A helical minibinder against a Siphonobacter GNAT family N-acetyltransferase

The surface that the binder covered on this Siphonobacter GNAT family N-acetyltransferase ran from the enzyme's N-terminus, past a patch of aromatic and polar side chains, to a largely hydrophobic helical face fringed with charges.

Target sequence: MLPVFLIQTIPAQETYSLRHQVLWPDRPLASVKLTDDEQGLHYGAFYEGQLIGVISVFAETSDRFRFRKFAVDASWQGRGVGSALLMEVIAQVRTKKARILWCDARLTARSFYERFGMQMEGEVFYKSEVAYAKYRLEMTSL

The starting binder, 68 residues with three helices: SRNFYEDLLKRDPREVIRRQKAAFAQMYRRARRDGDPLGMRLAVMTFEDWLPNFRRDVEEYRRRQRRQ

In the starting model, the binder's N-terminal loop and first helix lay against target Tyr47, Gln50, Ser75 and Trp76. Its second helix crossed target Met1 to Val4 and reached Met87, and its third ran over target Met87, Arg115 and Phe116. All structures and binding outcomes here were computed rather than measured. Each round mutated the best design so far, the incumbent, and was judged against it.

Predicted binding after the first mutation, F4W, was greatly reduced. Phe4, in the binder's N-terminal loop, had rested against target Tyr47 and Gln50, whereas the tryptophan variant could not be placed on the target with confidence. The larger ring may not have fitted, and the starting design stayed.

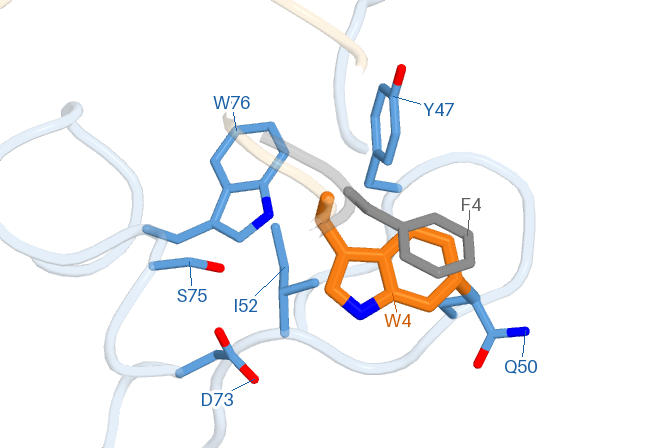
F4W near target Tyr47, Gln50 and Trp76, with the old side chain in gray, the new one in orange and target residues in blue. Dashes in these pictures mark polar contacts in a single prediction; some don't hold up in repeat predictions, and the text doesn't count them.

The way I read round two, A22V was a gain for predicted binding. This position on the binder's second helix only grazed target Met1 with either side chain, and binder Gln20 lost its hydrogen bond to the backbone of target Val4. The contacts did not explain the improvement, but Val22 was carried forward.

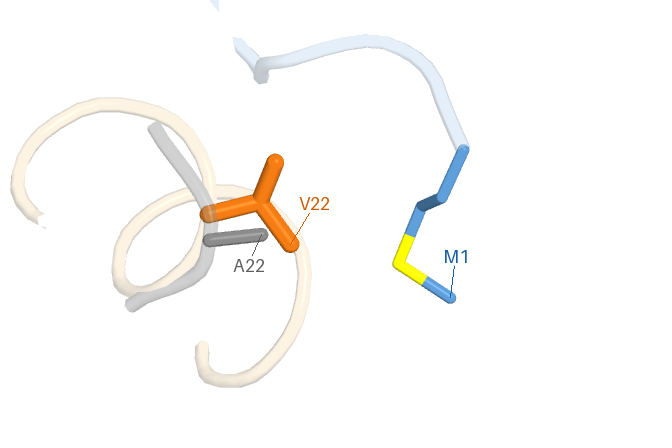
A22V beside target Met1.

With L42M in place in round three, modelled binding was far weaker than for the incumbent. Leu42, on the binder's third helix, had sat against target Met87 and Phe116, and the variant gave no reliable complex. I suspect that a compact, branched leucine suited this hydrophobic patch better than a flexible methionine. Leu42 stayed.

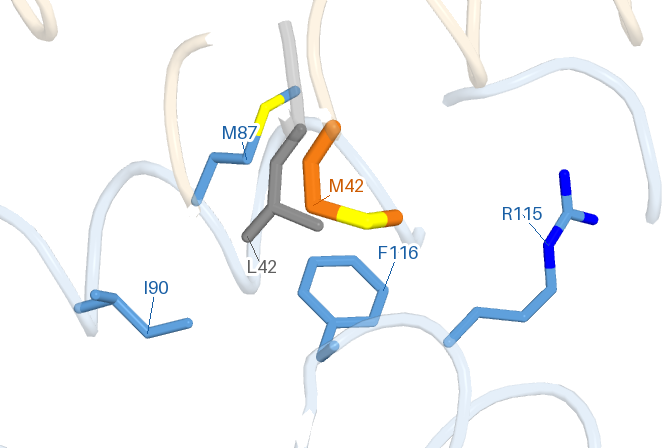
L42M among target Met87, Ile90, Arg115 and Phe116.

In round four's models of the complex, the S1M variant bound more favorably than the incumbent and replaced it. Neither serine nor methionine at the binder's first position made a lasting contact, and binder Trp50 came away from target Arg79, so the interface offered no evident reason for the gain.

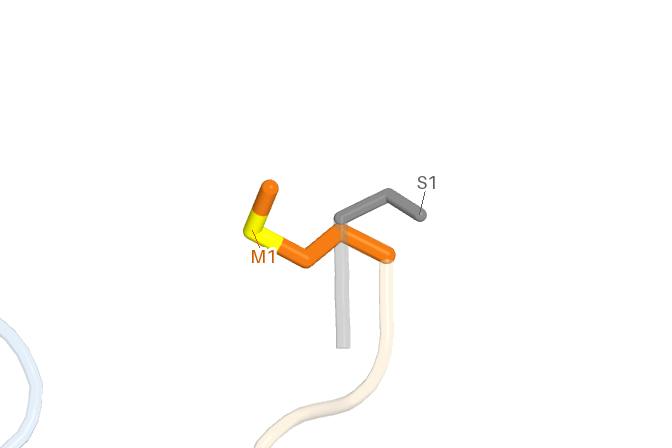
S1M, with no target residue near enough to be drawn.

Computed binding after L8W, in round five, fell sharply. Leu8, on the binder's first helix, had nestled among target Val4, Tyr47 and Trp76, and with tryptophan there no trustworthy pose emerged. A site already walled by aromatic rings probably had little room for an indole, and the leucine was kept.

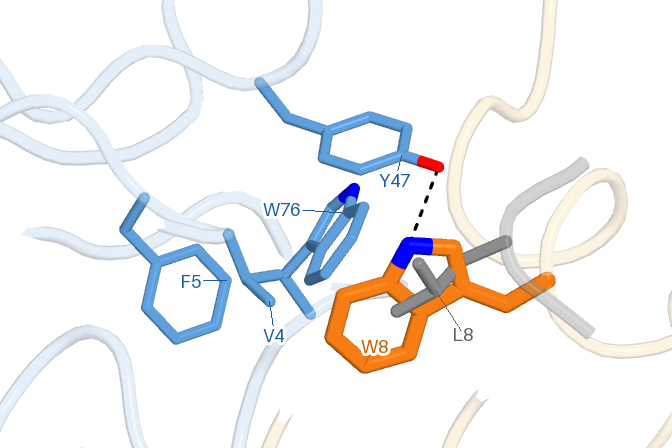
L8W among target Val4, Phe5, Tyr47 and Trp76.

I took F4I, in round six, as a large loss for predicted binding. In the incumbent, binder Phe4 touched target Gln50 and Trp76. Isoleucine kept both and also reached Tyr47, so the contacts alone did not account for its rejection. Taken with F4W, the result suggested that both the size and the flat shape of the phenyl ring mattered.

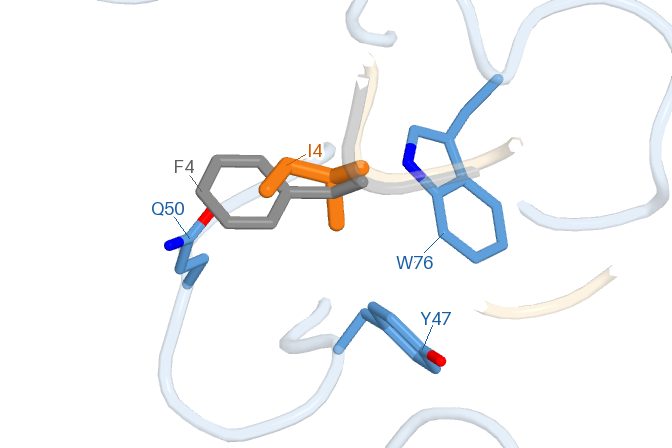
F4I beside target Tyr47, Gln50 and Trp76.

With L42W in round seven, binding was predicted to be weaker than for the incumbent, which stood. The tryptophan held on to target Met87 and Phe116, reached Ile90 and hydrogen bonded to the backbone of Arg115. Binder Arg19, Met45 and Trp50 also gained packing, but binder Leu38 lost target Leu137. Accommodating the big ring may have cost more than the added contacts repaid.

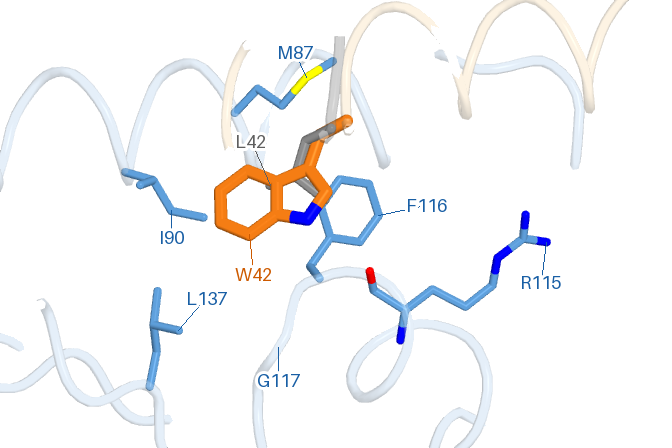
L42W with target Met87, Ile90, Arg115, Phe116 and Leu137.

As modelled in round eight, the R18A variant bound about as favorably as the incumbent and was not adopted. Arg18, on the binder's second helix, had leaned on target Met1, while alanine made no steady contact. That touch at the very end of the target chain seemed to be worth little.

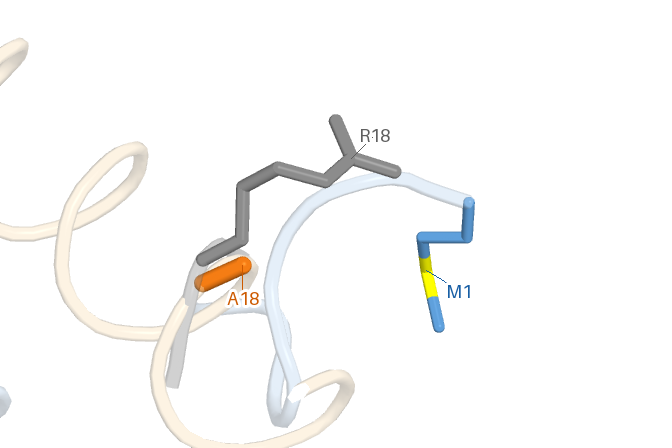
R18A beside target Met1.

Predicted binding after N3H, in round nine, was greatly improved. Binder Asn3 had by then only brushed target Ser75. Histidine instead lay against target Tyr47, Glu48 and Gln50, and its backbone hydrogen bonded to Gln50 and Trp76. Its neighbors changed too: binder Arg2 formed a salt bridge with target Asp73, the backbone of binder Tyr5 bonded to target Ser75, and binder Phe4 left target Gln50. I inferred that a ring able to pack in polar surroundings had reseated the whole loop. This variant became the incumbent.

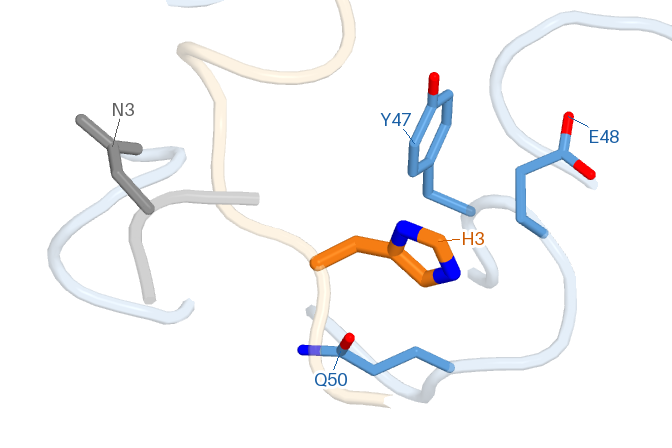
N3H near target Tyr47, Glu48 and Gln50, with the old binder laid onto the new pose.

Round ten returned to F4W, which I read as a heavy loss for predicted binding. Binder Phe4 now rested on target Ser75, yet tryptophan again left the complex without a dependable pose. The rearranged loop was apparently no more tolerant of bulk here, and Phe4 remained.

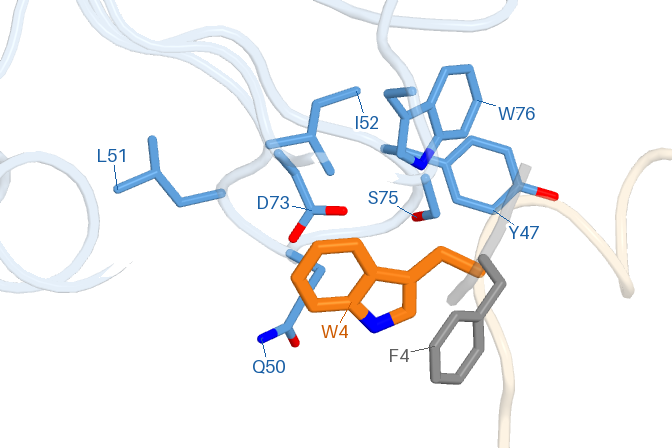
F4W near target Tyr47, Gln50, Asp73, Ser75 and Trp76.

With H3D in round eleven, computed binding was far weaker than for the incumbent. Aspartate gave up the histidine's packing and backbone hydrogen bonds and merely skimmed target Ser75, much as asparagine had. The links from binder Arg2 to target Asp73 and from binder Tyr5 to target Ser75 went too. This supported the idea that His3, which was retained, organized the loop. A negative charge near target Glu48 and Asp73 may have added to the cost.

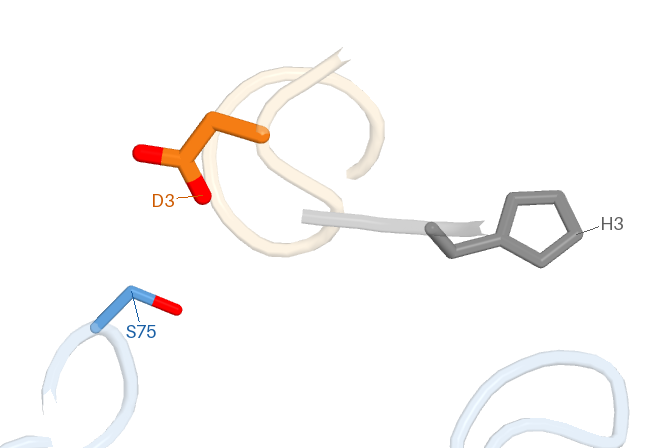
H3D near target Ser75, with the old binder laid onto the new pose.

In the models for round twelve, the Y5M variant bound far less favorably and was dropped. Tyr5, on the binder's first helix, had packed against target Trp76 and Arg79 while its backbone bonded to Ser75. The variant found no convincing placement. Since methionine offers the same backbone, the likelier loss was the aromatic ring, a good partner for both tryptophan and arginine.

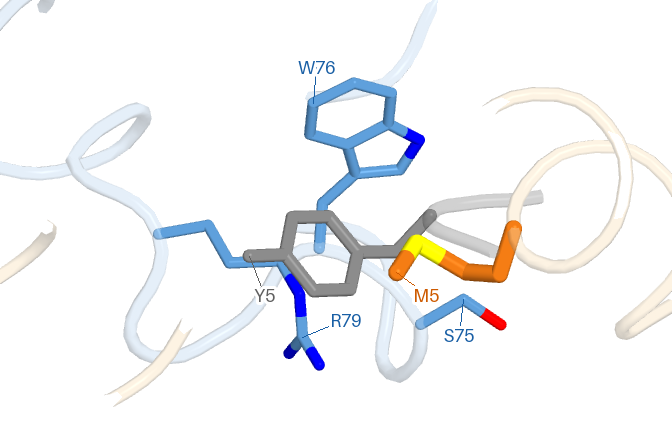
Y5M beside target Ser75, Trp76 and Arg79.

Predicted binding after R18A, tried again in round thirteen, was essentially unchanged, and the incumbent stayed. This time the alanine kept contact with target Met1, and binder Pro37 picked up target Leu142. In either background, the long charged side chain appeared dispensable.

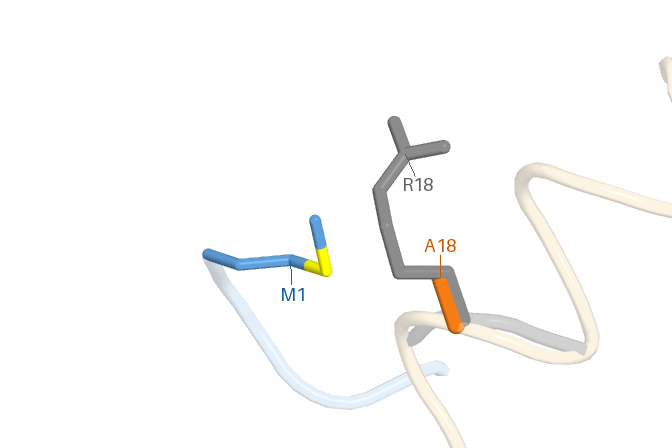
R18A next to target Met1.

To my eye, L38F/G39L in round fourteen was a gain for modelled binding, and both mutations were carried forward. On the binder's third helix, Leu38 had touched target Leu137, and phenylalanine extended that to Arg94 and Leu142. Binder Gly39 had made no stable contact, whereas leucine covered target Met87 and Ala91. Farther off, binder Arg19 and Val22 settled onto target Pro3, and Arg19 formed a salt bridge with target Glu48. Burying more hydrophobic surface was a plausible cause, though this round could not divide the credit.

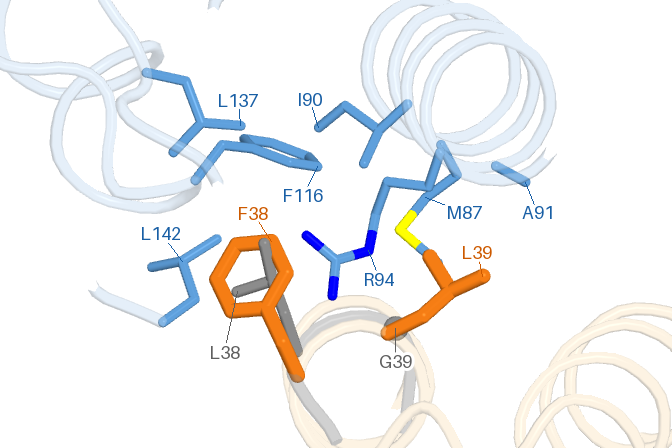
L38F/G39L with target Met87, Ala91, Arg94, Leu137 and Leu142.

With L39G in round fifteen, predicted binding was far weaker than for the new incumbent, so the leucine stayed. The reversion kept binder Phe38 but removed the leucine's packing on target Met87 and Ala91. Binder Met27 also lost target Ala91, and binder Leu42 lost target Ile90. This isolated Leu39 as important, probably because it filled a gap and steadied the helix as glycine could not. It gave no evidence that Phe38 helped on its own.

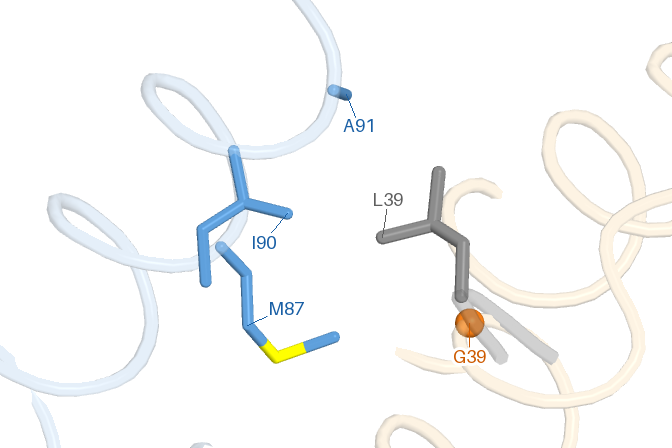
L39G beside target Met87, Ile90 and Ala91.

In the computed complex for round sixteen, the L42M variant bound less favorably than the incumbent and was set aside. Methionine did yield a pose this time, keeping target Met87 and Phe116 but losing the leucine's contact with Ile90. Binder Arg19 and Val22 also lost packing at the target's N-terminus. The penalty was milder than before, but it again pointed to leucine's shape as the better fit.

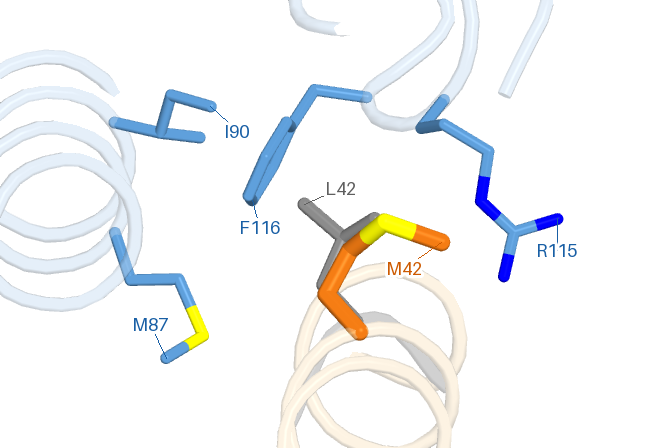
L42M with target Met87, Ile90, Arg115 and Phe116.

Expected binding after Q26H, in round seventeen, was about the same, and the mutation was not kept. Gln26, on the binder's second helix, had scarcely reached target Pro3, and histidine made no persistent contact. Binder Val22 and Ala23 both slipped off target Pro3 at no clear cost, suggesting a forgiving part of the interface.

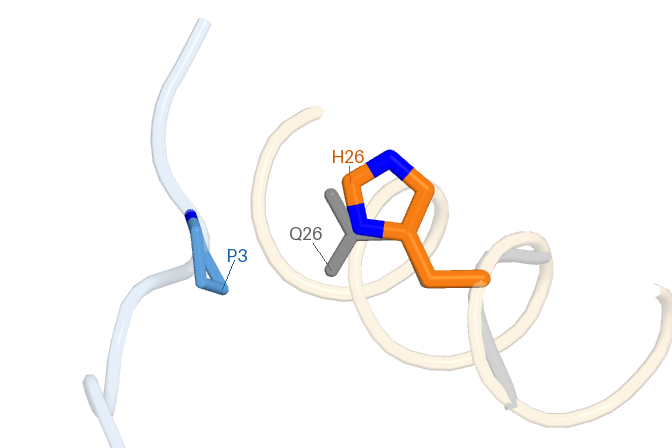
Q26H near target Pro3.

I saw R11S, in round eighteen, as a non-event for predicted binding, and the incumbent held. Arg11, in the loop after the binder's first helix, had hydrogen bonded to target Tyr47 and formed a salt bridge with Glu48, and serine did neither. Such polar pairs often earn little where water competes for both partners, which may have been the case here.

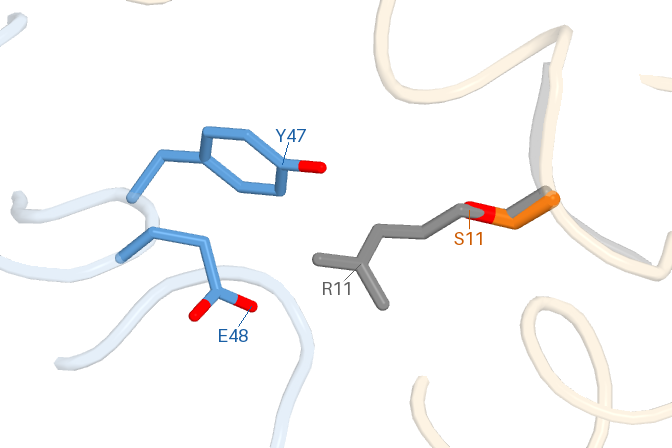
R11S beside target Tyr47 and Glu48.

With Y5W/D36W in round nineteen, modelled binding was far weaker than for the incumbent, and neither mutation was kept. Binder Tyr5 had engaged target Ser75, Trp76 and Arg79, while Asp36, in the loop before the binder's third helix, had packed and paired its charge with target Arg94. The variant could not be positioned reliably. Crowding at the first site, a lost salt bridge at the second, or both could have been responsible.

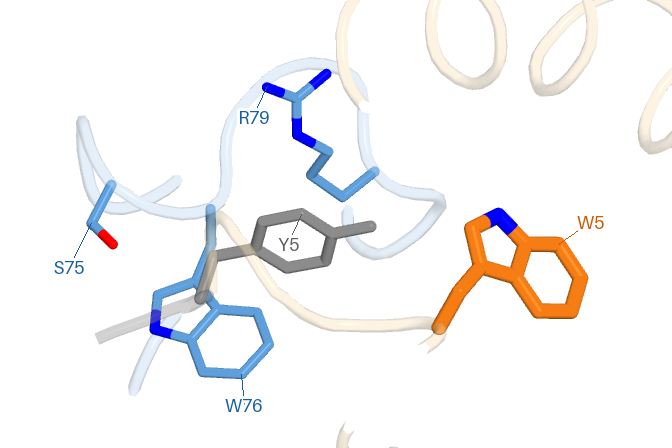
Y5W near target Ser75, Trp76 and Arg79, with the variant laid onto the earlier design's pose.

The best design overall came from round fourteen and carried S1M/N3H/A22V/L38F/G39L. It was predicted to bind far better than the start, and its interface was modelled with confidence.

Final sequence: MRHFYEDLLKRDPREVIRRQKVAFAQMYRRARRDGDPFLMRLAVMTFEDWLPNFRRDVEEYRRRQRRQ

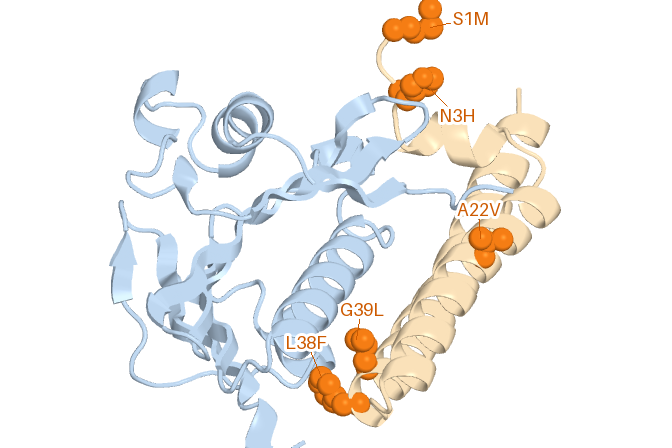
The whole final complex, with the target in pale blue, the binder in pale orange and the side chains that differ from the start as orange spheres.

Taken together, the predictions favored a binder that gripped this target in two places. Around target Tyr47, Gln50 and Trp76, they favored histidine at binder position 3, with the loop's backbone hydrogen bonded to the target, followed by phenylalanine at 4, tyrosine at 5 and leucine at 8. On the hydrophobic face formed by target Met87, Ile90, Ala91 and Phe116, they favored leucines at binder positions 39 and 42. Binder Phe38 extended that patch, though its own worth was not established, and binder Met1 and Val22 helped for reasons the contacts did not reveal.

Binder Arg11, Arg18 and Gln26 tolerated the replacements tried, while the salt bridge from binder Asp36 was never tested alone. The changes to avoid in the binder, by these predictions, were tryptophan at 4, 8 or 42, isoleucine at 4, methionine at 5 or 42, aspartate at 3 and glycine at 39. The models rewarded side chains that filled unused space, and penalized extra bulk or a different shape where a residue already fitted.